# Nanobody variants against a Fido domain-containing protein

The target was a Fido domain-containing protein from Ignavibacteria.

Target sequence: MRPQVGYYNNIIEEAAALMESLAMNHSFLDGNKRVSFFAADVFLRINGFYISCDSEEANDFYVRNLSEHNFSFKVIFDWLEKRVKNI

Starting nanobody (VHH), numbered sequentially along the chain: QVQLVESGGGLVQAGGSLRLACIASGRTFSIKAMAWFRQAPGKEREFVAAINWRGDNTYYGESVKGRFTISRDNAKNTVYLQMNRLKPEDTAVYFCAAIVRPRGSSSGPDLTIFWGQGTQVTVSS

Computed backbone of the complex, before any changes:
Amino acid sequence: MRPQVGYYNNIIEEAAALMESLAMNHSFLDGNKRVSFFAADVFLRINGFYISCDSEEANDFYVRNLSEHNFSFKVIFDWLEKRVKNI
Amino acid sequence: QVQLVESGGGLVQAGGSLRLACIASGRTFSIKAMAWFRQAPGKEREFVAAINWRGDNTYYGESVKGRFTISRDNAKNTVYLQMNRLKPEDTAVYFCAAIVRPRGSSSGPDLTIFWGQGTQVTVSS
């Protein structure tokens, strides 16, 4: 049971790390936010999951947390954990 | 640490086909997935297709679904994009991307993405 929970959490953790890495890149512009989100969502989908949210909700998350200097692994993981669903 | 080289771009008439290839090389890395993105002039880079590096799970952008096919050859560290029934709106620079686990992160969640330099695809009417 713990290996299955660890696998689920590992996938979400990997997606969060990817989002953080892409969003914190020096070249991150408005277009890069969309690429960052899509890269994480694509990674999740090819592993049997997806991010359940609309585009406005995702954009608000990025804008708010980047402007507040709060776009960290823990913040991203907590946000994803509430929204990641099985396909 | 990972180098991606795209090839296969060019000029093609609408309705035609092209096949892109992207070869991944580098000292050490563990590829988790590879993908294609594209960027037309004055537009944001958009997702095209992705494939995991184990198994055959694929995912496509809505505008290319049914026309493009992504595939891989792990022995050659290569991903392909077969583009059929090309339209002028497919004109863009196509970028290969690799989602990888960096060397020394064998057990952690750390993933990053590397991008190729891009290859131009031009679809004339």
């Amino acid at each position: 049971m713990r290996p299955q929970v660890g696998y689920y959490n590992n996938i979400i953790e990997e997606a969060a790390a990817l989002m953080e890495s892409l969003a914190m890149n020096h070249s991150f512009l408005d277009g890069n936010k969309r690429v960052s989100f899509f890269a994480a969502d694509v990674f999740l989908r090819i592993n049997g999951f997806y991010i359940s949210c609309d585009s406005e909700e995702a954009n608000d998350f990025y804008v708010r947390n980047l402007s507040e200097h709060n776009f960290s692994f823990k913040v991203i993981f907590d946000w994803l954990e509430k929204r990641v669903k099985n396909i | 640490q990972v180098q991606l080289v795209e090839s296969g771009g060019g000029l093609v008439q609408a309705g035609g086909s092209l096949r892109l290839a992207c070869i991944a090389s580098g000292r050490t890395f563990s590829i988790k997935a590879m993908a294609w993105f594209r960027q037309a002039p004055g537009k944001e880079r958009e997702f095209v297709a992705a494939i995991n590096w184990r198994g055959d799970n694929t995912y496509y952008g809505e505008s290319v679904k049914g026309r493009f096919t992504i595939s891989r050859d792990n022995a050659k560290n290569t991903v392909y994009l077969q583009m059929n029934r090309l339209k002028p709106e497919d004109t863009a620079v196509y970028f290969c991307a690799a989602i990888v686990r960096p060397r020394g992160s064998s057990s952690g969640p750390d993933l990053t993405i590397f991008w190729g330099q891009g290859t131009q695809v031009t679809v004339s009417s």

All structures, contacts and changes in binding described here were computed predictions, not measurements.

## CDR2 and the CDR3 contact at Phe73

The first variant was N52Y+N57I+P109R. The nanobody's CDR2 residues Asn52 and Asn57 both rested on target Ile46, and Asn57 also hydrogen-bonded to its backbone. Pro109, in CDR3, lay against target Glu13, Glu14 and Phe73.

Predicted binding was far weaker, and no reliable binding arrangement emerged. Isoleucine cannot make a side-chain hydrogen bond, and tyrosine and arginine need more room than the residues they replaced, but the effects could not be separated. The starting design remained the current lead.

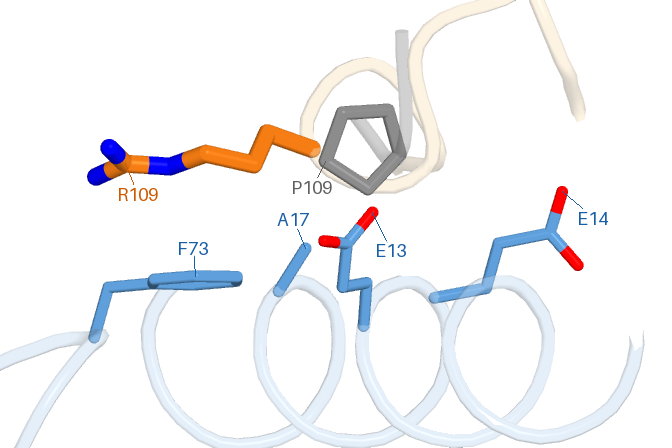
P109R near target Glu13, Glu14, Ala17 and Phe73, with the old side chain in gray, the new one in orange and target residues in blue. Dashes in these pictures mark polar contacts in a single prediction; only those that persist from model to model count as bonds in the text.

## CDR3 along the Leu18 helix

T112D replaced a CDR3 threonine that hydrogen-bonded to target Ser21. The variant scored about level with the current lead and was not kept. Asp112 made a hydrogen bond to the same serine, so the added negative charge seemed tolerated without bringing a benefit.

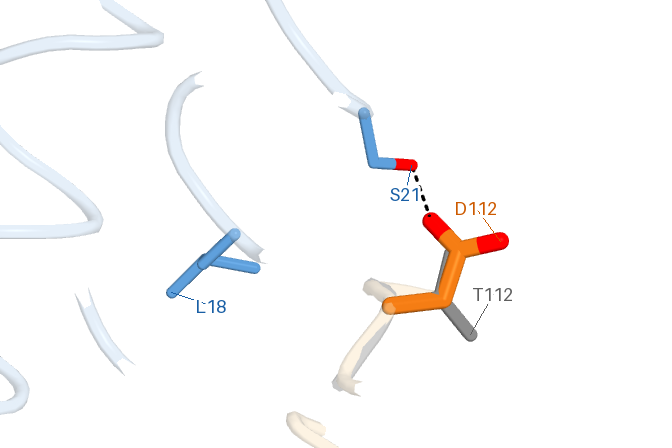
T112D beside target Leu18 and Ser21.

T112S removed the methyl group from that threonine while retaining a hydroxyl. Predicted binding was again essentially unchanged, and the threonine stayed. Ser112 lost the bond to target Ser21 and only grazed Leu18, suggesting that this hydrogen bond contributed little in this background.

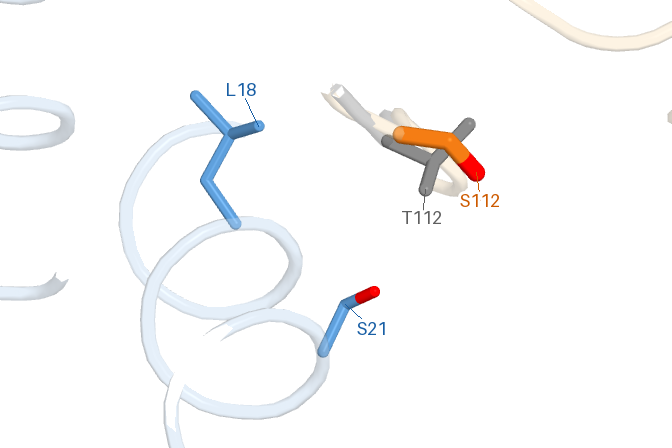
T112S shown with target Leu18 and Ser21.

I113M changed the next CDR3 residue, which sat against target Leu22. The modelled interaction got stronger, and this variant became the current lead. Met113 retained Leu22 and also reached Ala39, while the nanobody's Leu111 gained contact with target Leu18. Methionine is longer than isoleucine and unbranched, which probably let it settle more fully into this hydrophobic patch.

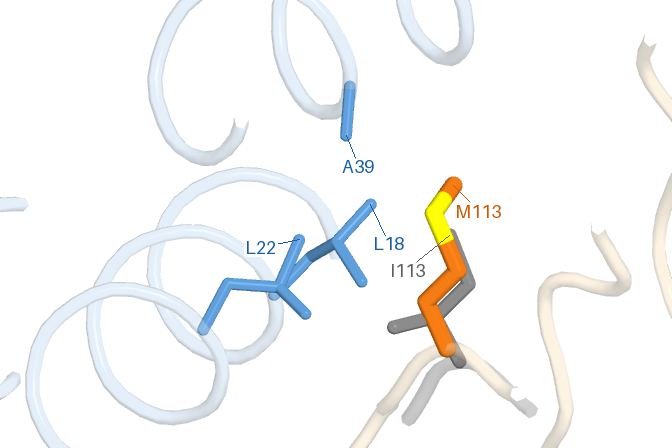
I113M among target Leu18, Leu22 and Ala39.

## CDR2 around Arg45 and Ile46

I51L+N52Y+Y59E altered three CDR2 positions. In the current lead, Ile51 only brushed target Ile46, while Asn52 lay against it and hydrogen-bonded to its backbone. Tyr59 covered target Val42 and Arg45 and hydrogen-bonded to the arginine.

The variant scored far below the current lead and was discarded. It could not be placed on the target with confidence. Glutamate might have paired with the arginine, but it could not offer the flat packing surface of tyrosine. N52Y had now appeared in two variants with large predicted losses, which made it suspect without isolating its effect.

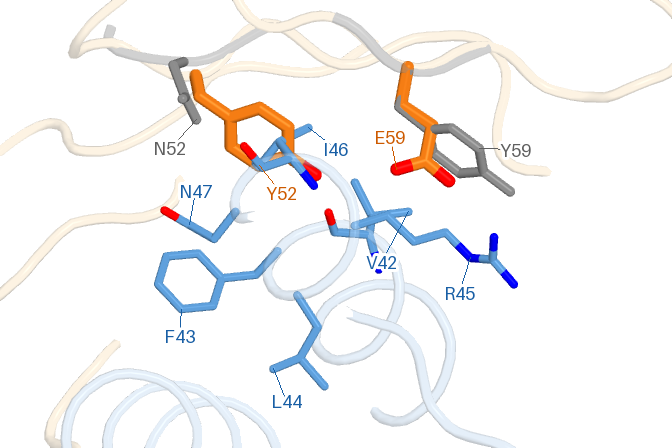
N52Y and Y59E near target Val42, Arg45 and Ile46, with the variant laid onto the earlier design's pose.

I51F+Y59R+D110Y replaced the same marginal Ile51, the Tyr59 that contacted target Val42 and Arg45, and CDR3 Asp110, which skimmed target Ala17. The combination was predicted to impair binding and was dropped.

Both new aromatic residues stayed peripheral. Arg59 hydrogen-bonded to the backbone of target Arg45 and lay against that residue and Ile46, but no longer covered Val42. Losing that hydrophobic contact and bringing two positive charges together may have outweighed the new contacts, although the other substitutions could also have contributed.

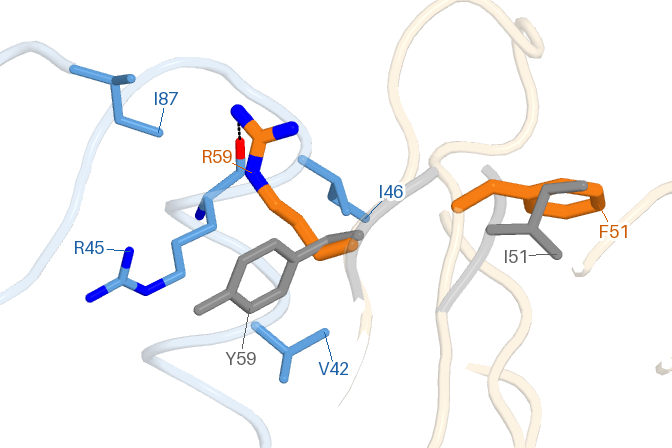
Y59R and I51F with target Val42, Arg45, Ile46 and Ile87.

## CDR3 around Glu14

L111F enlarged a CDR3 leucine that nestled against target Glu14, Leu18 and Phe43. This single substitution made predicted binding far weaker, and the leucine was retained. No dependable complex was obtained. The likely explanation was shape: a broad, rigid ring may not have fitted the space that these three target residues left for an aliphatic side chain.

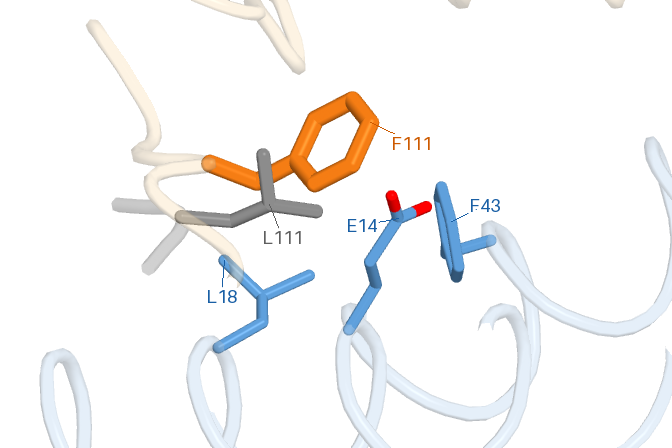
L111F beside target Glu14, Leu18 and Phe43.

P109Y exchanged the proline lying against target Glu13, Glu14 and Phe73 for a larger aromatic residue. It scored above the current lead and was carried forward alongside I113M. Tyr109 touched the same three residues, so the contacts alone did not explain the gain. Its ring may have covered them more fully, with a hydroxyl suited to the polar surroundings, or removing proline may have let the loop relax.

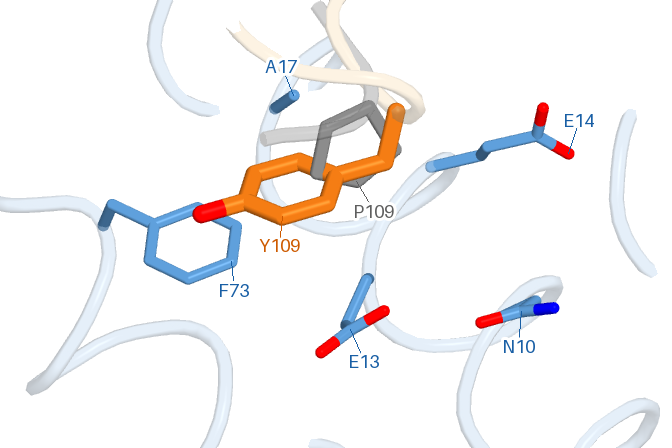
P109Y with target Asn10, Glu13, Glu14, Ala17 and Phe73.

I51P+D110H+L111Q changed two residues that scarcely met the target, Ile51 near Ile46 and Asp110 near Ala17, together with the Leu111 that contacted target Glu14, Leu18 and Phe43.

The modelled interaction became much weaker, with no trustworthy placement of the nanobody, and the current lead stood. Glutamine would have put a polar amide against two hydrophobic target residues. Proline at 51 could also have distorted the strand entering CDR2, so no single cause could be assigned.

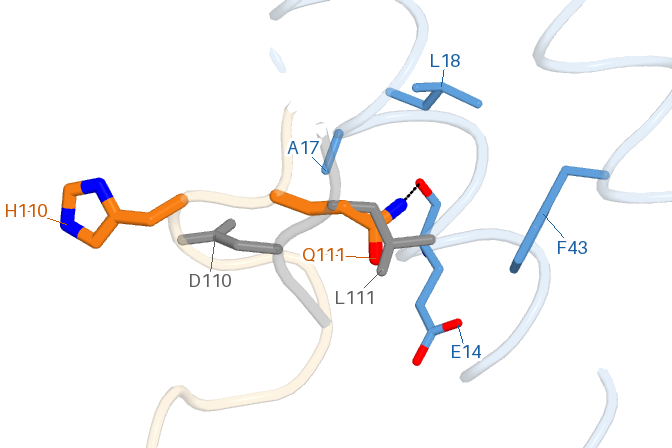
L111Q and D110H near target Glu14, Ala17, Leu18 and Phe43.

In D56V+Y109P+M113A, the CDR2 residue Asp56 had no stable target contact to begin with. Tyr109 lay against target Glu13, Glu14 and Phe73, and Met113 against Leu22 and Ala39.

Predicted binding was weaker, so none of the substitutions was kept. Val56 made no stable contact either, Pro109 touched the same residues as the tyrosine, and Ala113 reached Leu22 but not Ala39. The decline was consistent with giving up both earlier gains, though their shares were unknown.

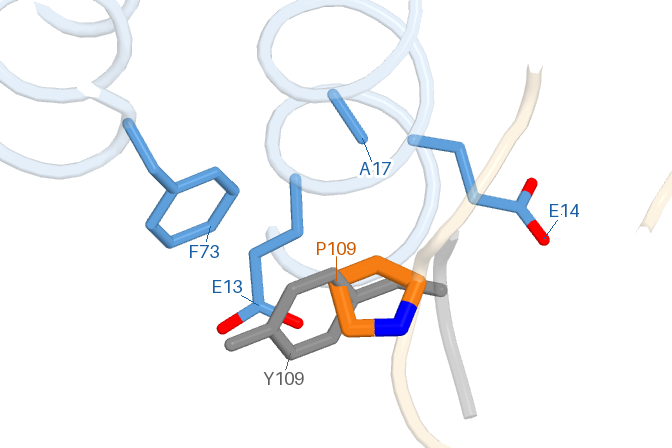
Y109P against target Glu13, Glu14, Ala17 and Phe73.

R101V replaced the CDR3 arginine that formed a salt bridge with target Glu14. It scored far below the current lead, and the arginine stayed. Val101 made no lasting contact with the target, and the nanobody's Tyr109 also lost its contacts with Glu13 and Glu14. The charge pair therefore appeared to help hold this part of the loop against the acidic face of the helix.

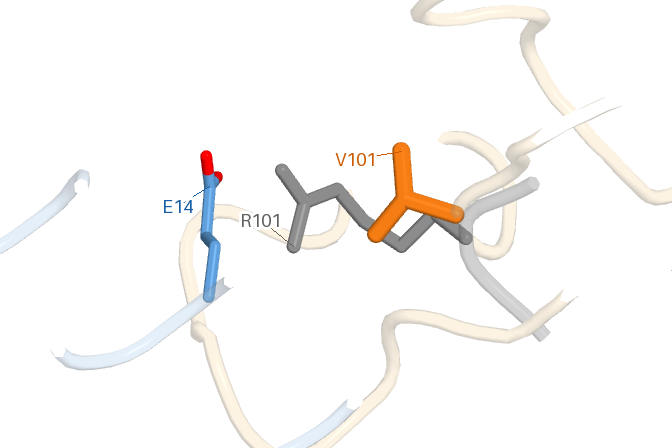
R101V and target Glu14.

## CDR3 from Glu13 to His26

V100A+L111V+T112D combined three CDR3 substitutions. Val100 had no consistent target contact, Leu111 rested on target Glu14, Leu18 and Phe43, and Thr112 hydrogen-bonded to Ser21. Together they were predicted to improve binding, and all three entered the current lead.

Ala100 remained out of contact. Val111 kept Glu14 and Leu18 but gave up Phe43, and Asp112 hydrogen-bonded to both Ser21 and His26. The nanobody's CDR1 residue Lys32 now lay against target Glu14 and Phe43, forming a salt bridge with the glutamate, while Arg101 lost its bridge and Tyr109 its contact there. Framework Glu44 also picked up target Gly31.

The smaller side chains may have allowed the loops to resettle. Since T112D alone had been neutral in an earlier background, the gain could be credited only to the combination.

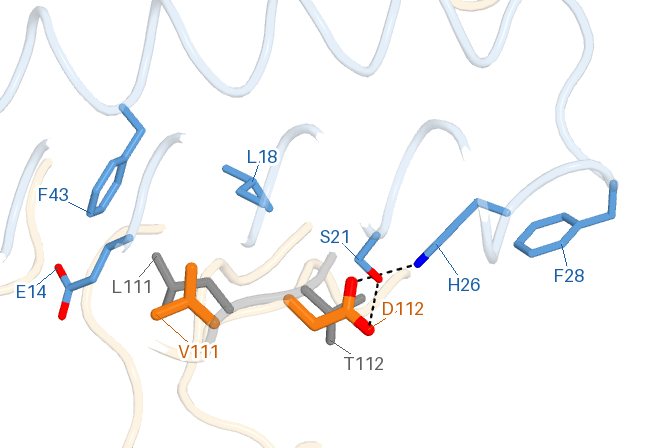
L111V and T112D with target Glu14, Leu18, Ser21, His26, Phe28 and Phe43.

Y109F+D112T+M113F came next. In the current lead, Tyr109 touched target Glu13, Ala17 and Phe73, Asp112 bonded to Ser21 and His26, and Met113 touched Leu22. Predicted binding fell steeply, and the variant was set aside.

Phe109 retained only Phe73, and Thr112 made neither hydrogen bond, merely brushing Leu18. Framework Trp115 lost target Leu29. Phe113 spread across Leu18, Leu22 and Ala39, and the salt bridge from Arg101 to target Glu14 returned, but these additions evidently did not compensate.

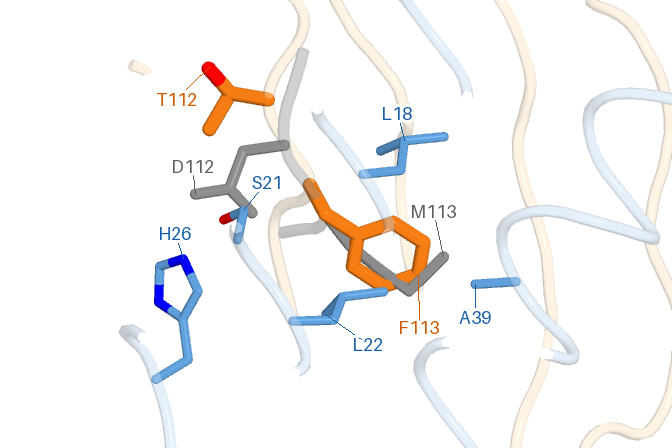
M113F and D112T among target Leu18, Ser21, Leu22, His26 and Ala39.

Y109F+V111L+D112T repeated those substitutions at Tyr109 and Asp112, this time with a change to Val111, which lay against target Glu14 and Leu18. It too scored far below the current lead and was not kept.

Phe109 again held only Phe73, Thr112 made only glancing contacts, and Leu111 touched Glu14 and Phe43. The nanobody's Lys32 lost both of those residues as Arg101 regained its salt bridge, while framework Phe47 and Trp115 picked up target Phe38 and Phe28, respectively. Leucine at 111 may have competed with Lys32 for space. The two large losses also cast suspicion on the shared Y109F and D112T, without distinguishing between them.

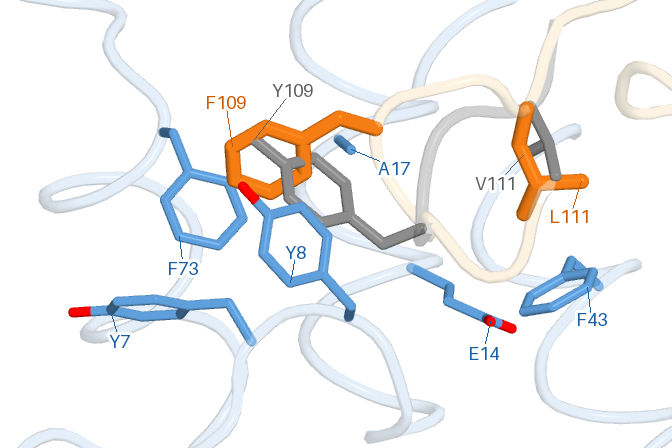
Y109F and V111L near target Glu14, Ala17, Phe43 and Phe73, with the old binder laid onto the new pose.

Y109T put a small hydroxyl-bearing residue in place of the tyrosine that contacted target Glu13, Ala17 and Phe73. Predicted binding hardly changed, and the tyrosine was retained.

Thr109 lay against Asn10, Glu13 and Glu14 and hydrogen-bonded to Glu13, while framework Trp115 gained target Phe28. These contacts apparently made up for leaving Ala17 and Phe73. An aromatic ring was thus not essential here, and the hydroxyl common to tyrosine and threonine may have suited the acidic surface.

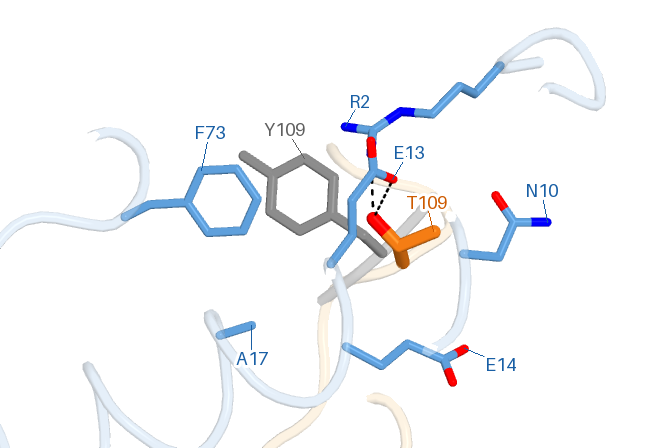
Y109T with target Asn10, Glu13, Glu14, Ala17 and Phe73.

## CDR1 and its neighbours at Phe43 and Ile46

A33Y+G108L+Y109L enlarged CDR1 Ala33, which just reached target Ile46, and CDR3 Gly108, which grazed Glu14. It also replaced the tyrosine on target Glu13, Ala17 and Phe73. The modelled interaction got far weaker, leaving the current lead in place.

Tyr33 made extensive contacts, lying against Val42, Phe43 and Ile46 and hydrogen-bonding to the backbone of Ala39. However, the nanobody's Lys32 lost its packing on target Glu14 and Phe43, and Ile99 also lost Phe43. Leu108 stayed marginal, and Leu109 touched only Glu13 and Glu14. The large ring at 33 may have displaced useful neighbours, although the CDR3 substitutions could have been equally costly.

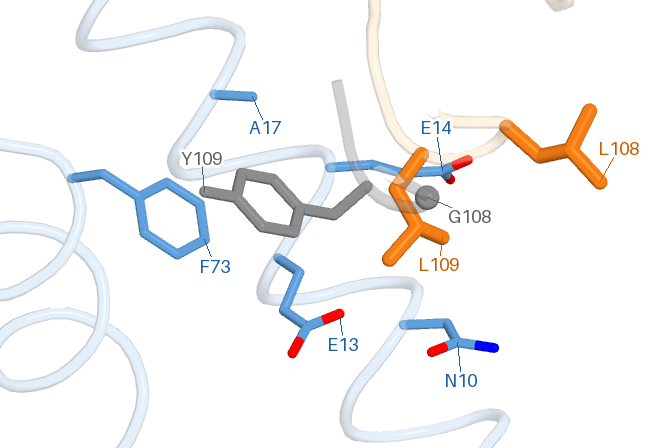
Y109L and G108L beside target Asn10, Glu13, Glu14, Ala17 and Phe73.

A33Q+T58D+V111I changed Ala33 and CDR2 Thr58, both at the fringe of target Ile46, and the Val111 that sat on Glu14 and Leu18. The variant scored about the same as the current lead and was not adopted.

Gln33 lay against Phe43 and Ile46, Ile111 added Phe43 to the contacts of valine, and Asp58 had no stable partner. Tyr109 gained target Glu14 and Trp115 gained Phe28, but Lys32 no longer packed against Glu14, nor Asn57 against Ile46. The gains and losses seemed to cancel.

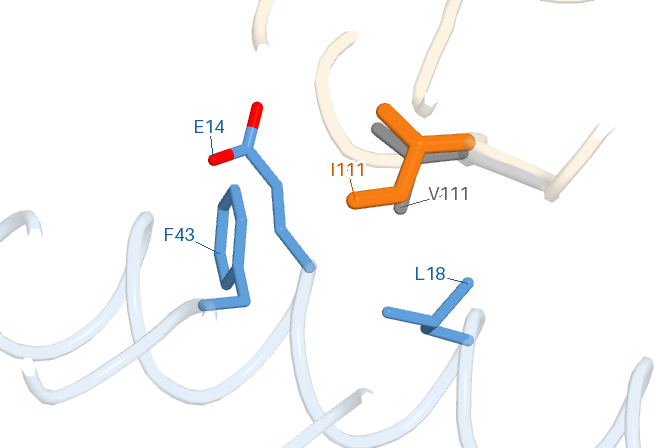
V111I with target Glu14, Leu18 and Phe43.

K32E reversed the charge of the CDR1 lysine that lay against target Glu14 and Phe43 and formed a salt bridge with the glutamate. This substitution alone was predicted to impair binding severely, and it was rejected. No convincing bound arrangement remained. A negative charge facing Glu14 probably turned attraction into repulsion, and the shorter side chain may also have covered Phe43 less well.

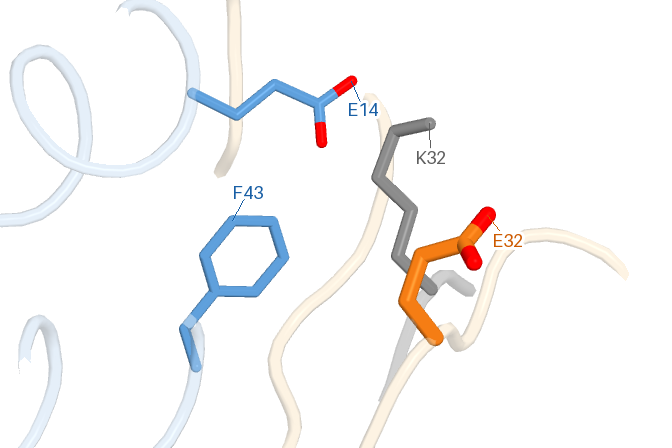
K32E near target Glu14 and Phe43.

N52E+T58R+V111I replaced Asn52, which rested on target Ile46, Thr58, which only brushed it, and Val111, which contacted Glu14 and Leu18. Predicted binding was far weaker, the nanobody's position was uncertain, and the current lead was kept.

V111I had been tolerated in another combination, so the CDR2 substitutions were the likelier cause. Either could have placed a charge unfavorably near hydrophobic Ile46. Every variant that replaced Asn52 had scored far lower, though each carried other substitutions too.

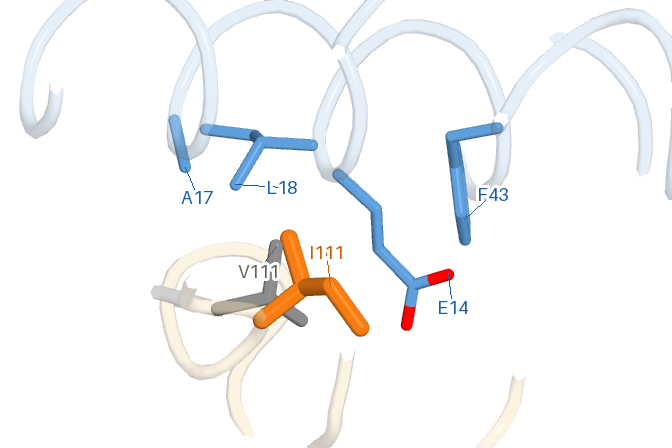
V111I shown against target Glu14, Ala17, Leu18 and Phe43.

## The complete interface

The best design overall carried V100A+P109Y+L111V+T112D+I113M, all in CDR3. It scored far above the starting nanobody, and its interface was predicted with confidence.

Final sequence: QVQLVESGGGLVQAGGSLRLACIASGRTFSIKAMAWFRQAPGKEREFVAAINWRGDNTYYGESVKGRFTISRDNAKNTVYLQMNRLKPEDTAVYFCAAIARPRGSSSGYDVDMFWGQGTQVTVSS

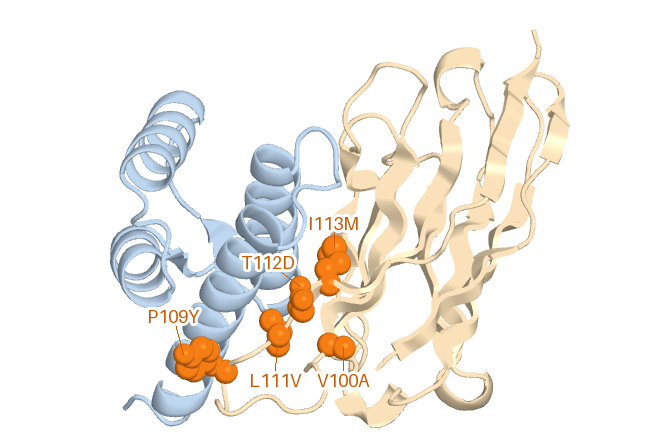
The whole final complex, with the target in pale blue, the nanobody in pale orange and side chains that differ from the start as orange spheres.

## What the target favors in a binder

The predictions favored a positive charge paired with target Glu14. The nanobody supplied it first through Arg101 and later through Lys32, and replacing whichever held that role caused a large predicted loss. Nearby, position 109 did well with tyrosine against target Glu13, Ala17 and Phe73, or equally with threonine bonded to Glu13.

The hydrophobic surface formed by target Leu18, Leu22 and Phe43 favored aliphatic side chains: Ile99, a compact residue such as valine at 111, and flexible methionine at 113. At its polar edge, Asp112 bonded to target Ser21 and His26, although its predicted benefit appeared only in combination.

The remaining contacts came from residues unchanged in the best design. Asn52 and Asn57 met target Ile46, with Asn57 bonding to its backbone, while aromatic Phe47 and Tyr59 covered target Val42. In the framework, Glu44 paired with target Arg34, the nanobody's Arg45 lay against Leu29, and Trp115 contacted His26, Leu29 and Val35. These framework residues were never varied, so their importance was inferred from contacts alone.

The predictions argued most directly against an acidic residue at 32, phenylalanine at 111, and leaving target Glu14 without a positive partner. With less certainty, they also disfavored replacing Asn52 or Tyr59, removing the hydroxyl at 109 together with Asp112, and adding a bulky ring at 33. Extra contacts did not by themselves bring stronger predicted binding when existing ones were lost in exchange.